User: I have an antibody Fv aimed at the HTH merR-type domain-containing protein from Candidatus Roizmanbacteria. Which surface of the target does it cover?
Target sequence: MSDKPKNQPSVSLDNLPDLMTIKEVSHLLRVSPLTIKRWGKKGKLPAIRINSRGDRRYKKEVILRLLGEEKKEE
Starting design, heavy chain (HC) then light chain (LC): VH: QVQLPESGPRLVKPSETLSLTCSVSGESINSLVSQWTWIRQHPGKGLEWIGNIHQDGDTNYSPSLKTRLTISIDTSKNQFYLRLNSATAADTAVYYCARMTIGIDSSYNLLNSLPVWGQGTTVTVSS VL: DIVMTQSPLSLPVTPGEPASISCRSSQSLLYSNGFTYHDWYLQKPGQSPQLLIYLVSKRASGVPDRFSGSGSGTYFTLKISRVEAEDVGVYYCMQKGVDSITFGQGTKVEIK

The two are predicted to dock like this:
């Protein structure tokens, strides 16, 4: 039960990685990486640190929940 | 429904500062995924993006205006502002505020567009 | 910085006939995420601009299905399958970058 119709759009939120880099979030939202870092510092969009270097990752589910909490524009 | 009326002086003298207010109603300006936007339209010409501001004060400015431009926000008043220093006749235009919305429409498509615009205000820079 | 170039700049139309407007960007608008952030706006006489099409081909709420958008990369087209008198005005294409927005110069559509 995993077949998808071939006529679905080639572009989908489902195609995004489950853990997104700051660049991937920036390109999706069209928001600068500096702004995204500031959102993290203010607790608005938490980042996961995944190594000793402190590289940031963002859960796709958190990004989509954020987008879903904002009502679509009329 | 969301409304974005622009207000401020309609006549500005050269070398003075052009100052406008956008008053947001029907929605809180403190939205994380909105970019509060200024756009202008010169007489008989097309649309020119000026800049935007996020609810936390982060801005992006048009390179051609950056050195004279300040956009600011006051979330307690639900307003954002345009200040353009050292005005010249070339700044004569209709000024619009608009909301860039980043979100998901009812079909789960990404919305990242300018669906809400103010009515526009004409500012003339003249002696 | 990305330049958006529209053609034609003036488009006289006859009601009931199709119309087509093109928009070229100086750089590809296709990003690694697969999305293309390209919009169309209509400014009717005496009114503020209104969103018609986003993400190349998606109609905004309330936009009639006679409007359609298509394209990819650097070339985009807005089509009106059967022009109506209410469709007159200036049409703008737009790209949304991470830190900037660029509009095309506009296409004035008017009844001939």
């Amino acid at each position: 039960m995993s077949d998808k119709p071939k006529n679905q759009p080639s572009v989908s939120l489902d195609n995004l990685p489950d853990l997104m880099t700051i660049k991937e979030v920036s390109h999706l939202l069209r928001v600068s990486p500096l702004t995204i870092k500031r959102w993290g510092k203010k607790g608005k969009l938490p980042a996961i640190r995944i190594n000793s270097r402190g590289d940031r990752r963002y859960k796709k589910e958190v990004i989509l929940r954020l987008l879903g909490e904002e009502k679509k524009e009329e | 429904q969301v409304q974005l009326p622009e207000s401020g002086p309609r006549l500005v003298k050269p070398s003075e500062t052009l100052s406008l207010t956008c008053s947001v109603s029907g929605e809180s300006i403190n939205s994380l995924v909105s970019q509060w936007t200024w756009i202008r339209q010169h007489p008989g010409k097309g649309l020119e993006w000026i800049g935007n501001i996020h609810q936390d004060g982060d801005t992006n400015y048009s390179p051609s205006l950056k050195t004279r431009l300040t956009i600011s926000i006051d979330t307690s008043k639900n307003q954002f502002y345009l200040r353009l220093n050292s005005a010249t006749a070339a700044d004569t235009a209709v000024y619009y505020c608009a909301r860039m919305t980043i979100g998901i429409d009812s079909s789960y498509n990404l919305l990242n567009s300018l669906p809400v615009w103010g009515q526009g205000t004409t500012v003339t820079v003249s002696s | 910085d990305i330049v958006m170039t529209q053609s034609p700049l003036s488009l006289p139309v006859t009601p009931g006939e199709p119309a087509s407007i093109s928009c070229r960007s100086s750089q590809s608008l296709l990003y690694s995420n697969g999305f293309t952030y390209h919009d169309w706006y209509l400014q009717k006489p005496g009114q503020s601009p209104q969103l018609l099409i986003y993400l190349v081909s998606k109609r905004a709420s309330g936009v009639p299905d006679r409007f359609s958008g298509s394209g990819s990369g650097t070339y985009f087209t807005l089509k009106i399958s059967r022009v109506e008198a209410e469709d007159v005005g200036v049409y703008y294409c737009m790209q949304k970058g991470v830190d900037s927005i660029t509009f095309g110069q506009g296409t004035k559509v008017e009844i001939k």

Reply: It covers a mixed surface, part greasy and part charged. Numbering each chain sequentially, the target's Leu13, Leu28, Leu29, Trp39, Leu66 and Leu67 offer nonpolar contacts, while its Arg30, Arg38 and Lys42 bring positive charge. LC loops surround Arg30, and HC loops reach Trp39, Arg38 and the leucines near the target's C-terminal end. Everything here about structure and binding is a model's estimate, reasonable perhaps, but not a measurement.

User: Take that design as the parent. Is the LC Phe35→His variant a weaker or stronger partner for the target?

Reply: Much weaker, by prediction. In the parent, LC Phe35 in CDR-L1 packs against the target's Val11, Leu13 and Leu28. The model finds no dependable placement for His35. Histidine is more polar than phenylalanine, which probably suits this greasy patch less well. The parent stays.

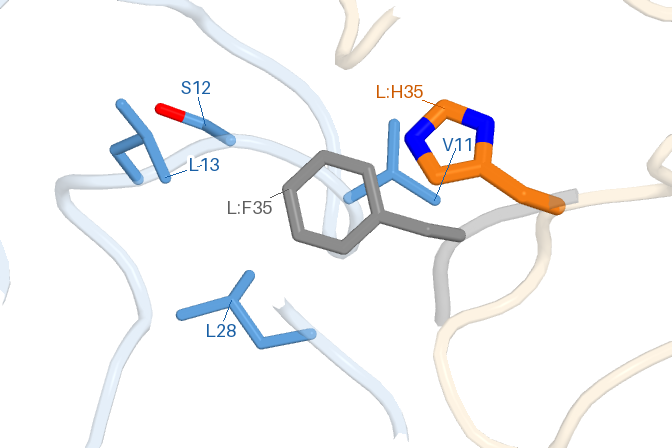
LC Phe35→His, with the old side chain in gray, the new one in orange and the target's Val11, Ser12, Leu13 and Leu28 in blue. Each close-up shows one of several predicted models, with close polar atoms joined by dashes; the discussion ignores those that don't recur across predictions.

User: Say whether HC Ile104→Val + LC Tyr31→Gln + LC Tyr37→Ser hurts or helps binding to the target.

Reply: It hurts badly, according to the model. HC Ile104 had packed on the target's Leu13 and Leu67. Both LC tyrosines had packed on Arg30, with Tyr31 also hydrogen-bonding to it and Tyr37 to the backbone of His27 and Leu28. None of the replacements is placed reliably. Losing two aromatic rings beside Arg30 may matter, but the combined test cannot divide the blame. The parent is unchanged.

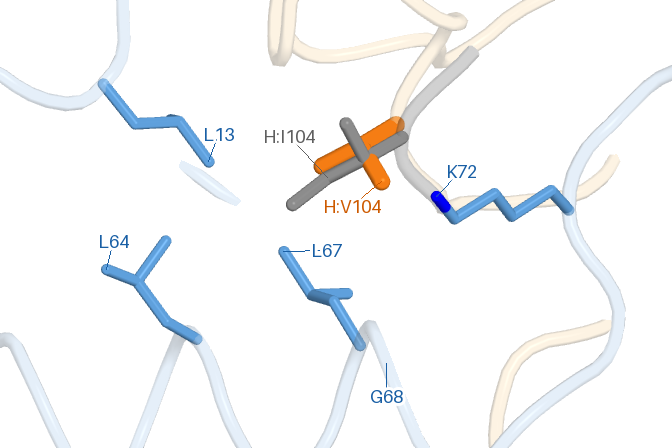
HC Ile104→Val, one of three swaps in this design, near the target's Leu13, Leu64, Leu67, Gly68 and Lys72.

User: Can you tell me whether HC His54→Ala + HC Asp56→Trp + LC Val98→Trp improves or worsens binding?

Reply: It is predicted to worsen it greatly. In CDR-H2, HC His54 had packed on the target's Val31 and Thr35, and HC Asp56 had formed a salt bridge with Lys42. In CDR-L3, LC Val98 had packed on Arg30, Val31 and Ser32. The new contacts cannot be read with confidence. Tryptophan cannot replace aspartate's negative charge, a plausible part of the loss, though the three effects are not separated. The parent remains.

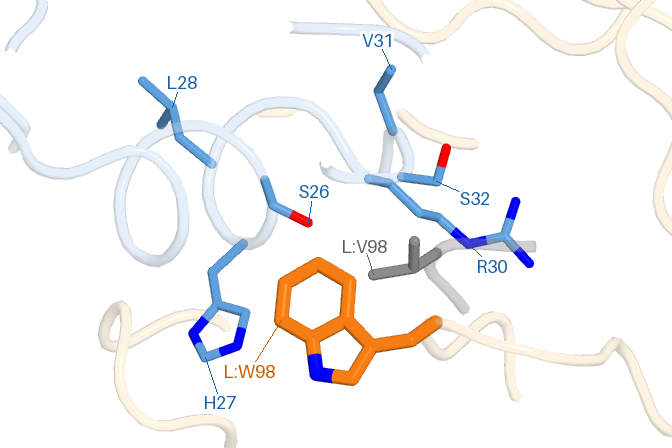
LC Val98→Trp, one of three swaps in this design, near the target's Ser26, His27, Leu28, Arg30, Val31 and Ser32.

User: Is HC Leu32→Pro a weaker or stronger partner?

Reply: Weaker, the model suggests. HC Leu32 in CDR-H1 had packed on the target's Trp39, Lys44 and Leu66, and Pro32 has no trustworthy pose to compare. Proline is smaller than leucine, so it may cover less of that surface. The parent carries on.

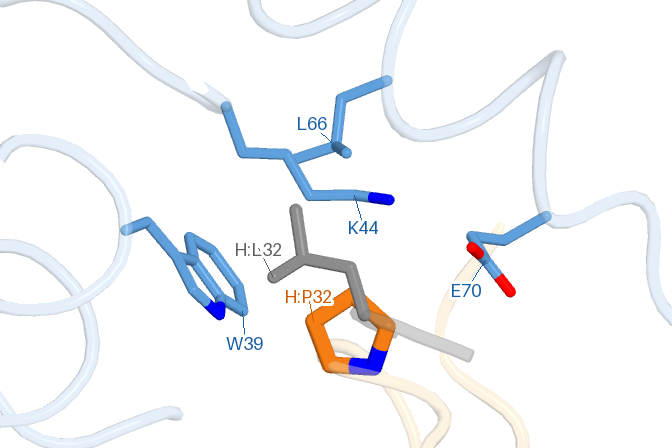
HC Leu32→Pro, shown with the target's Trp39, Lys44, Leu66 and Glu70.

User: Does LC Val98→Asn, on its own, hurt or help?

Reply: It hurts, and the expected loss is large. Valine's packing on the target's Arg30, Val31 and Ser32 is the contact at stake, and the model is unsure where Asn98 goes. Asparagine is polar, so it is probably a poorer match for the nonpolar part of this contact. The parent holds.

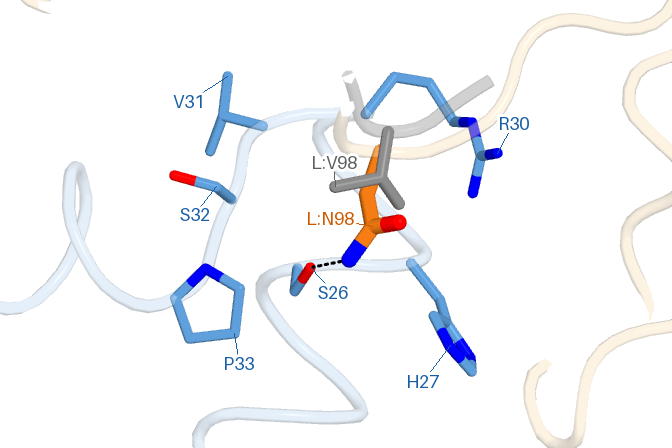
LC Val98→Asn, with the target's Ser26, His27, Arg30, Val31, Ser32 and Pro33.

User: Does LC Tyr31→Arg improve or worsen binding?

Reply: It worsens it, with a large predicted drop. LC Tyr31 had packed on the target's Arg30 and hydrogen-bonded to it. The swap puts a positive side chain where the target is already positive, so repulsion is a likely cause, though Arg31's own contacts are not resolved. The parent stays in place.

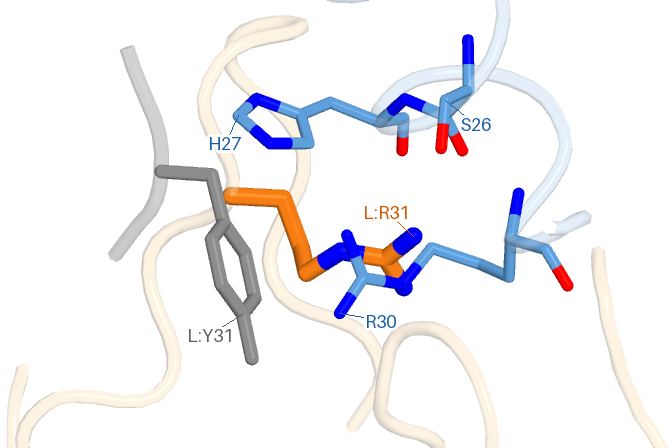
LC Tyr31→Arg, laid onto the parent's pose, near the target's Ser26, His27 and Arg30.

User: Next is LC Gly97→Lys, also in CDR-L3. Weaker or stronger?

Reply: Far weaker, as modelled. Gly97 makes only slight contact with the target's Arg30, so little direct contact was there to lose. Lysine is bulkier and positively charged, and either trait could be unwelcome beside an arginine. Its actual position is uncertain. The parent is kept.

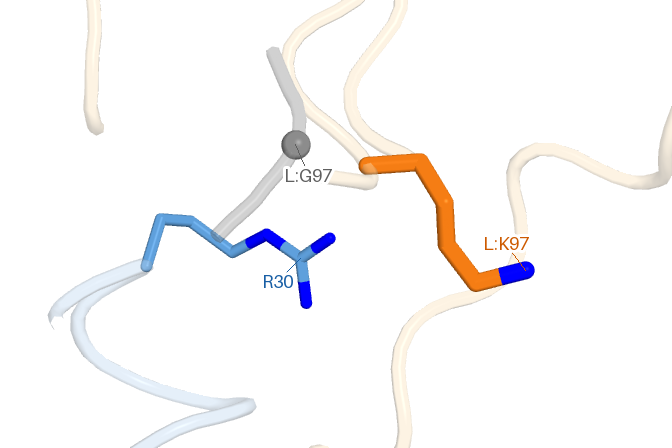
LC Gly97→Lys, laid onto the parent's pose, beside the target's Arg30.

User: And LC Gly97→Phe, which is bulky but uncharged: does it hurt or help?

Reply: It is expected to hurt. The change again starts from glycine's slight touch on the target's Arg30 and ends without a reliable pose. Since phenylalanine has no charge, charge alone cannot explain the trouble at this position; added size may contribute. The parent does not change.

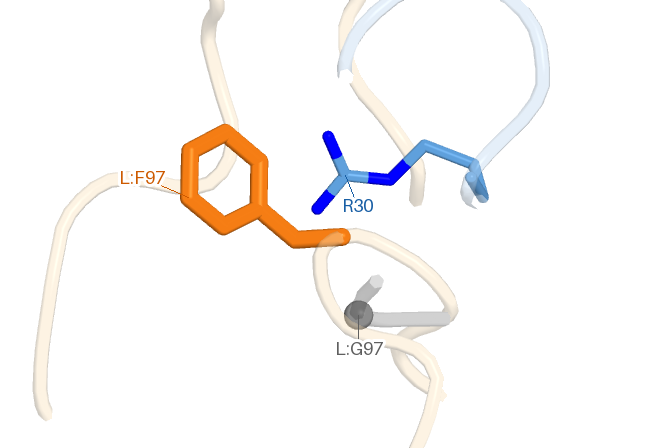
LC Gly97→Phe, laid onto the parent's pose, beside the target's Arg30.

User: What about LC Ser61→Val in CDR-L2? Does it improve or worsen binding?

Reply: Neither; the prediction is roughly neutral. LC Ser61 only grazes the target's Glu74, and Val61 makes no lasting contact. A residue this marginal probably has little to gain or lose. The swap is not carried forward.

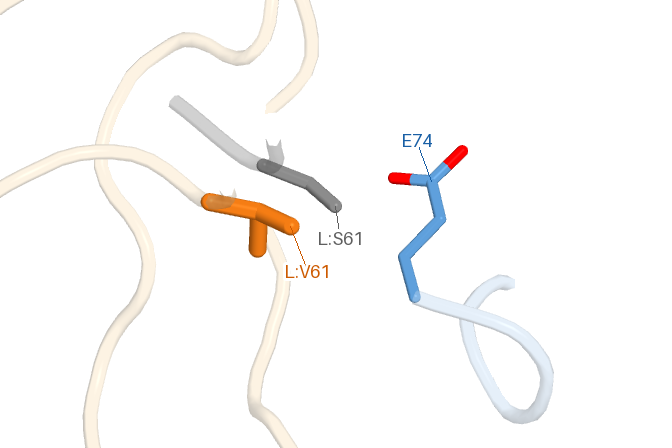
LC Ser61→Val, at the edge of the interface near the target's Glu74.

User: Back to position 97 with the smallest step, LC Gly97→Ala. Is it a weaker or stronger partner?

Reply: Much weaker, the model predicts. Glycine's faint contact with the target's Arg30 doesn't explain so large a drop, and Ala97 is not placed confidently. One inference fits all three swaps here: the loop may need glycine's freedom from a side chain. The parent survives.

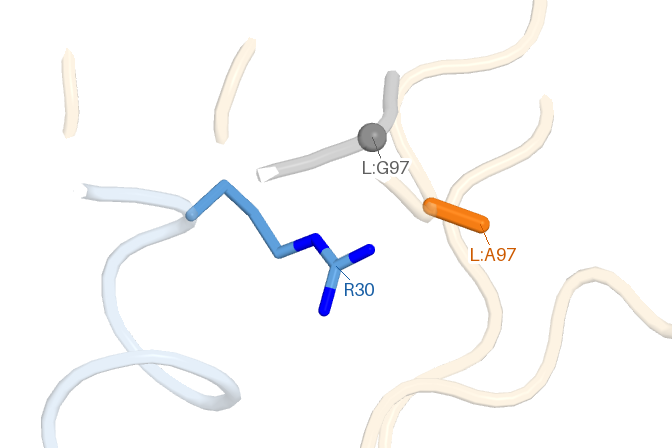
LC Gly97→Ala, laid onto the parent's pose, beside the target's Arg30.

User: Say whether LC Tyr31→Glu hurts or helps.

Reply: It helps, by prediction, and becomes the new parent. LC Glu31 still packs on the target's Arg30, but a salt bridge replaces tyrosine's hydrogen bond. Opposite charges plausibly account for the gain, just as like charges could for arginine's failure. Elsewhere, HC Asp56 trades its salt bridge with Lys42 for one with Arg38, LC Val98 adds packing on His27, and HC Ile104 adds Leu64. HC Leu32 and Val33 lose their packing on Leu66.

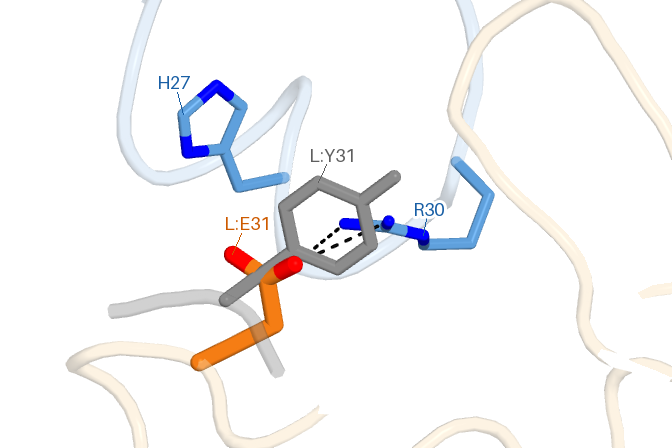
LC Tyr31→Glu, near the target's His27 and Arg30.

User: With Glu31 in the parent, does HC Leu32→Ser improve or worsen binding?

Reply: It worsens it, with a large modelled loss. In this parent, HC Leu32 packs on the target's Trp39 and Lys44; Ser32's contacts are too uncertain to interpret. Serine is small and polar, so it likely covers the greasy surface less well. Like proline before it, it gives up leucine's bulk. The Glu31 parent stands.

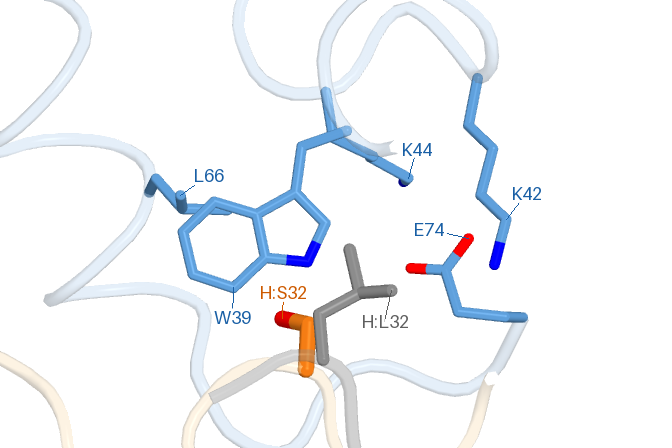
HC Leu32→Ser, laid onto the parent's pose, near the target's Trp39, Lys42, Lys44, Leu66 and Glu74.

User: Is LC Asn33→Gln a weaker or stronger partner?

Reply: Apparently neither; the two are predicted to be about equal. LC Asn33 only skims the target's Val11, Leu16, His27 and Leu28, whereas the longer Gln33 packs on Leu16 and Pro17. Meanwhile, LC Glu31 loses its salt bridge with Arg30, and LC Tyr37 its hydrogen bond to the backbone of His27. The gains and losses may offset each other. This swap is left behind.

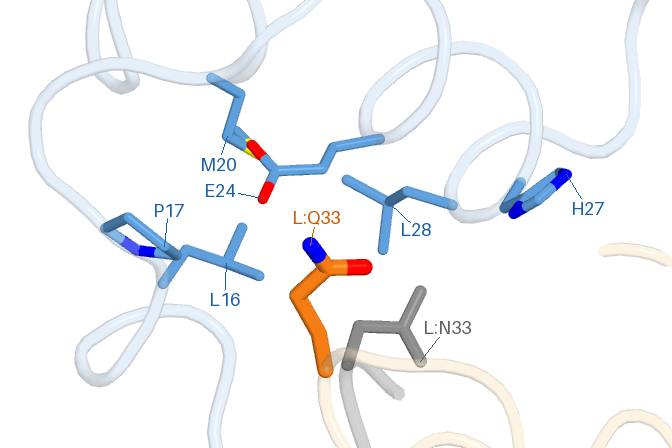
LC Asn33→Gln, near the target's Leu16, Pro17, Met20, Glu24, His27 and Leu28.

User: Now three CDR-H3 swaps together: HC Ile102→Met + HC Tyr108→Arg + HC Asn109→Thr. Do they hurt or help?

Reply: Together they help, the model indicates, and this design becomes the parent. HC Met102 keeps isoleucine's packing on the target's Leu29 and Leu67. HC Arg108 gives up tyrosine's packing on Leu13 for a backbone-to-backbone hydrogen bond there and a salt bridge with Asp14. HC Thr109 turns a slight touch on Leu13 into a hydrogen bond to the backbone of Val11. The new charge pairing is a plausible contributor, but no single swap can claim the gain. HC Leu32 and Val33 also regain packing on Leu66.

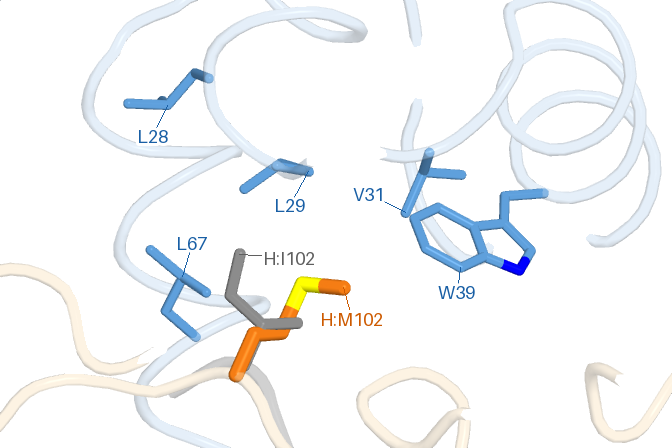
HC Ile102→Met, one of three swaps in this design, near the target's Leu28, Leu29, Val31, Trp39 and Leu67.

User: Does HC Val33→Arg improve or worsen binding relative to that parent?

Reply: It improves it, by prediction, and is carried forward. HC Val33 had packed on the target's Leu66 and Glu70. Arg33 packs on Leu66 and Leu67 and hydrogen-bonds to the backbone of Leu66. Valine's side chain cannot form such a bond, which may explain the benefit. HC Met102 also gains packing on Trp39, and HC Ile104 gains Glu69 and a backbone-to-backbone bond with Leu67. In exchange, Arg108's backbone bond to Leu13 and Thr109's bond to Val11 disappear.

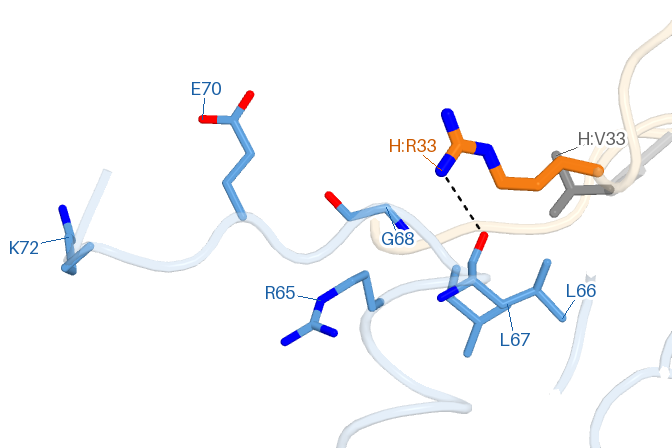
HC Val33→Arg, near the target's Arg65, Leu66, Leu67, Gly68, Glu70 and Lys72.

User: So which design finishes best, and what does this target want from a binder?

Reply: The last one does, combining LC Tyr31→Glu, HC Ile102→Met + Tyr108→Arg + Asn109→Thr, and HC Val33→Arg. It is predicted to be far better than the start.
Final design, heavy chain then light chain: VH: QVQLPESGPRLVKPSETLSLTCSVSGESINSLRSQWTWIRQHPGKGLEWIGNIHQDGDTNYSPSLKTRLTISIDTSKNQFYLRLNSATAADTAVYYCARMTMGIDSSRTLLNSLPVWGQGTTVTVSS VL: DIVMTQSPLSLPVTPGEPASISCRSSQSLLESNGFTYHDWYLQKPGQSPQLLIYLVSKRASGVPDRFSGSGSGTYFTLKISRVEAEDVGVYYCMQKGVDSITFGQGTKVEIK

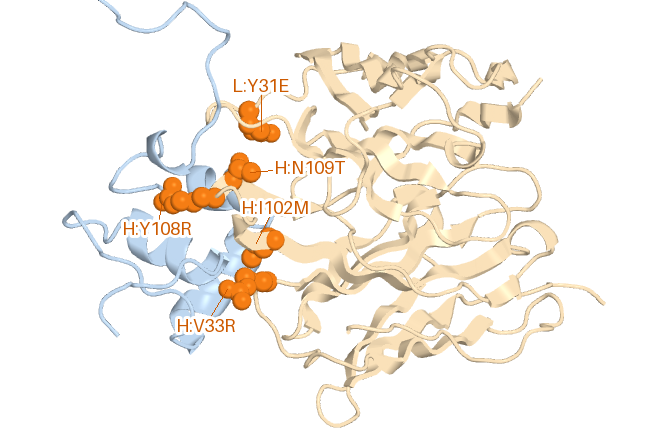
The whole final complex, with the target in pale blue, the binder in pale orange and the side chains that differ from the start as orange spheres.

Reply: Around the target's Arg30, the predictions favor a negative side chain at LC 31; a positive one there looks costly. LC Val98 seems best left as a modest nonpolar residue, since asparagine fares badly, and so does tryptophan, though only in a combined test. LC Gly97 is best left alone: alanine, lysine and phenylalanine all lose.

For the greasy surface, keep LC Phe35 aromatic and HC Leu32 a full-sized nonpolar residue. HC Met102 and Ile104 pack there too, although neither position was tested alone. At HC 33, arginine is favored over valine, combining packing with a hydrogen bond to the target's backbone.

At HC 108, arginine looks promising: in the final model it forms salt bridges with the target's Asp14 and Glu69. Its separate value is unproven, because it arrived with two other swaps. HC Asp58, never varied, pairs with Arg38 and is sensibly kept. Avoid placing positive charge against Arg30, or trading nonpolar bulk for small or polar side chains where the target is greasy. Expect little from edge positions such as LC 61.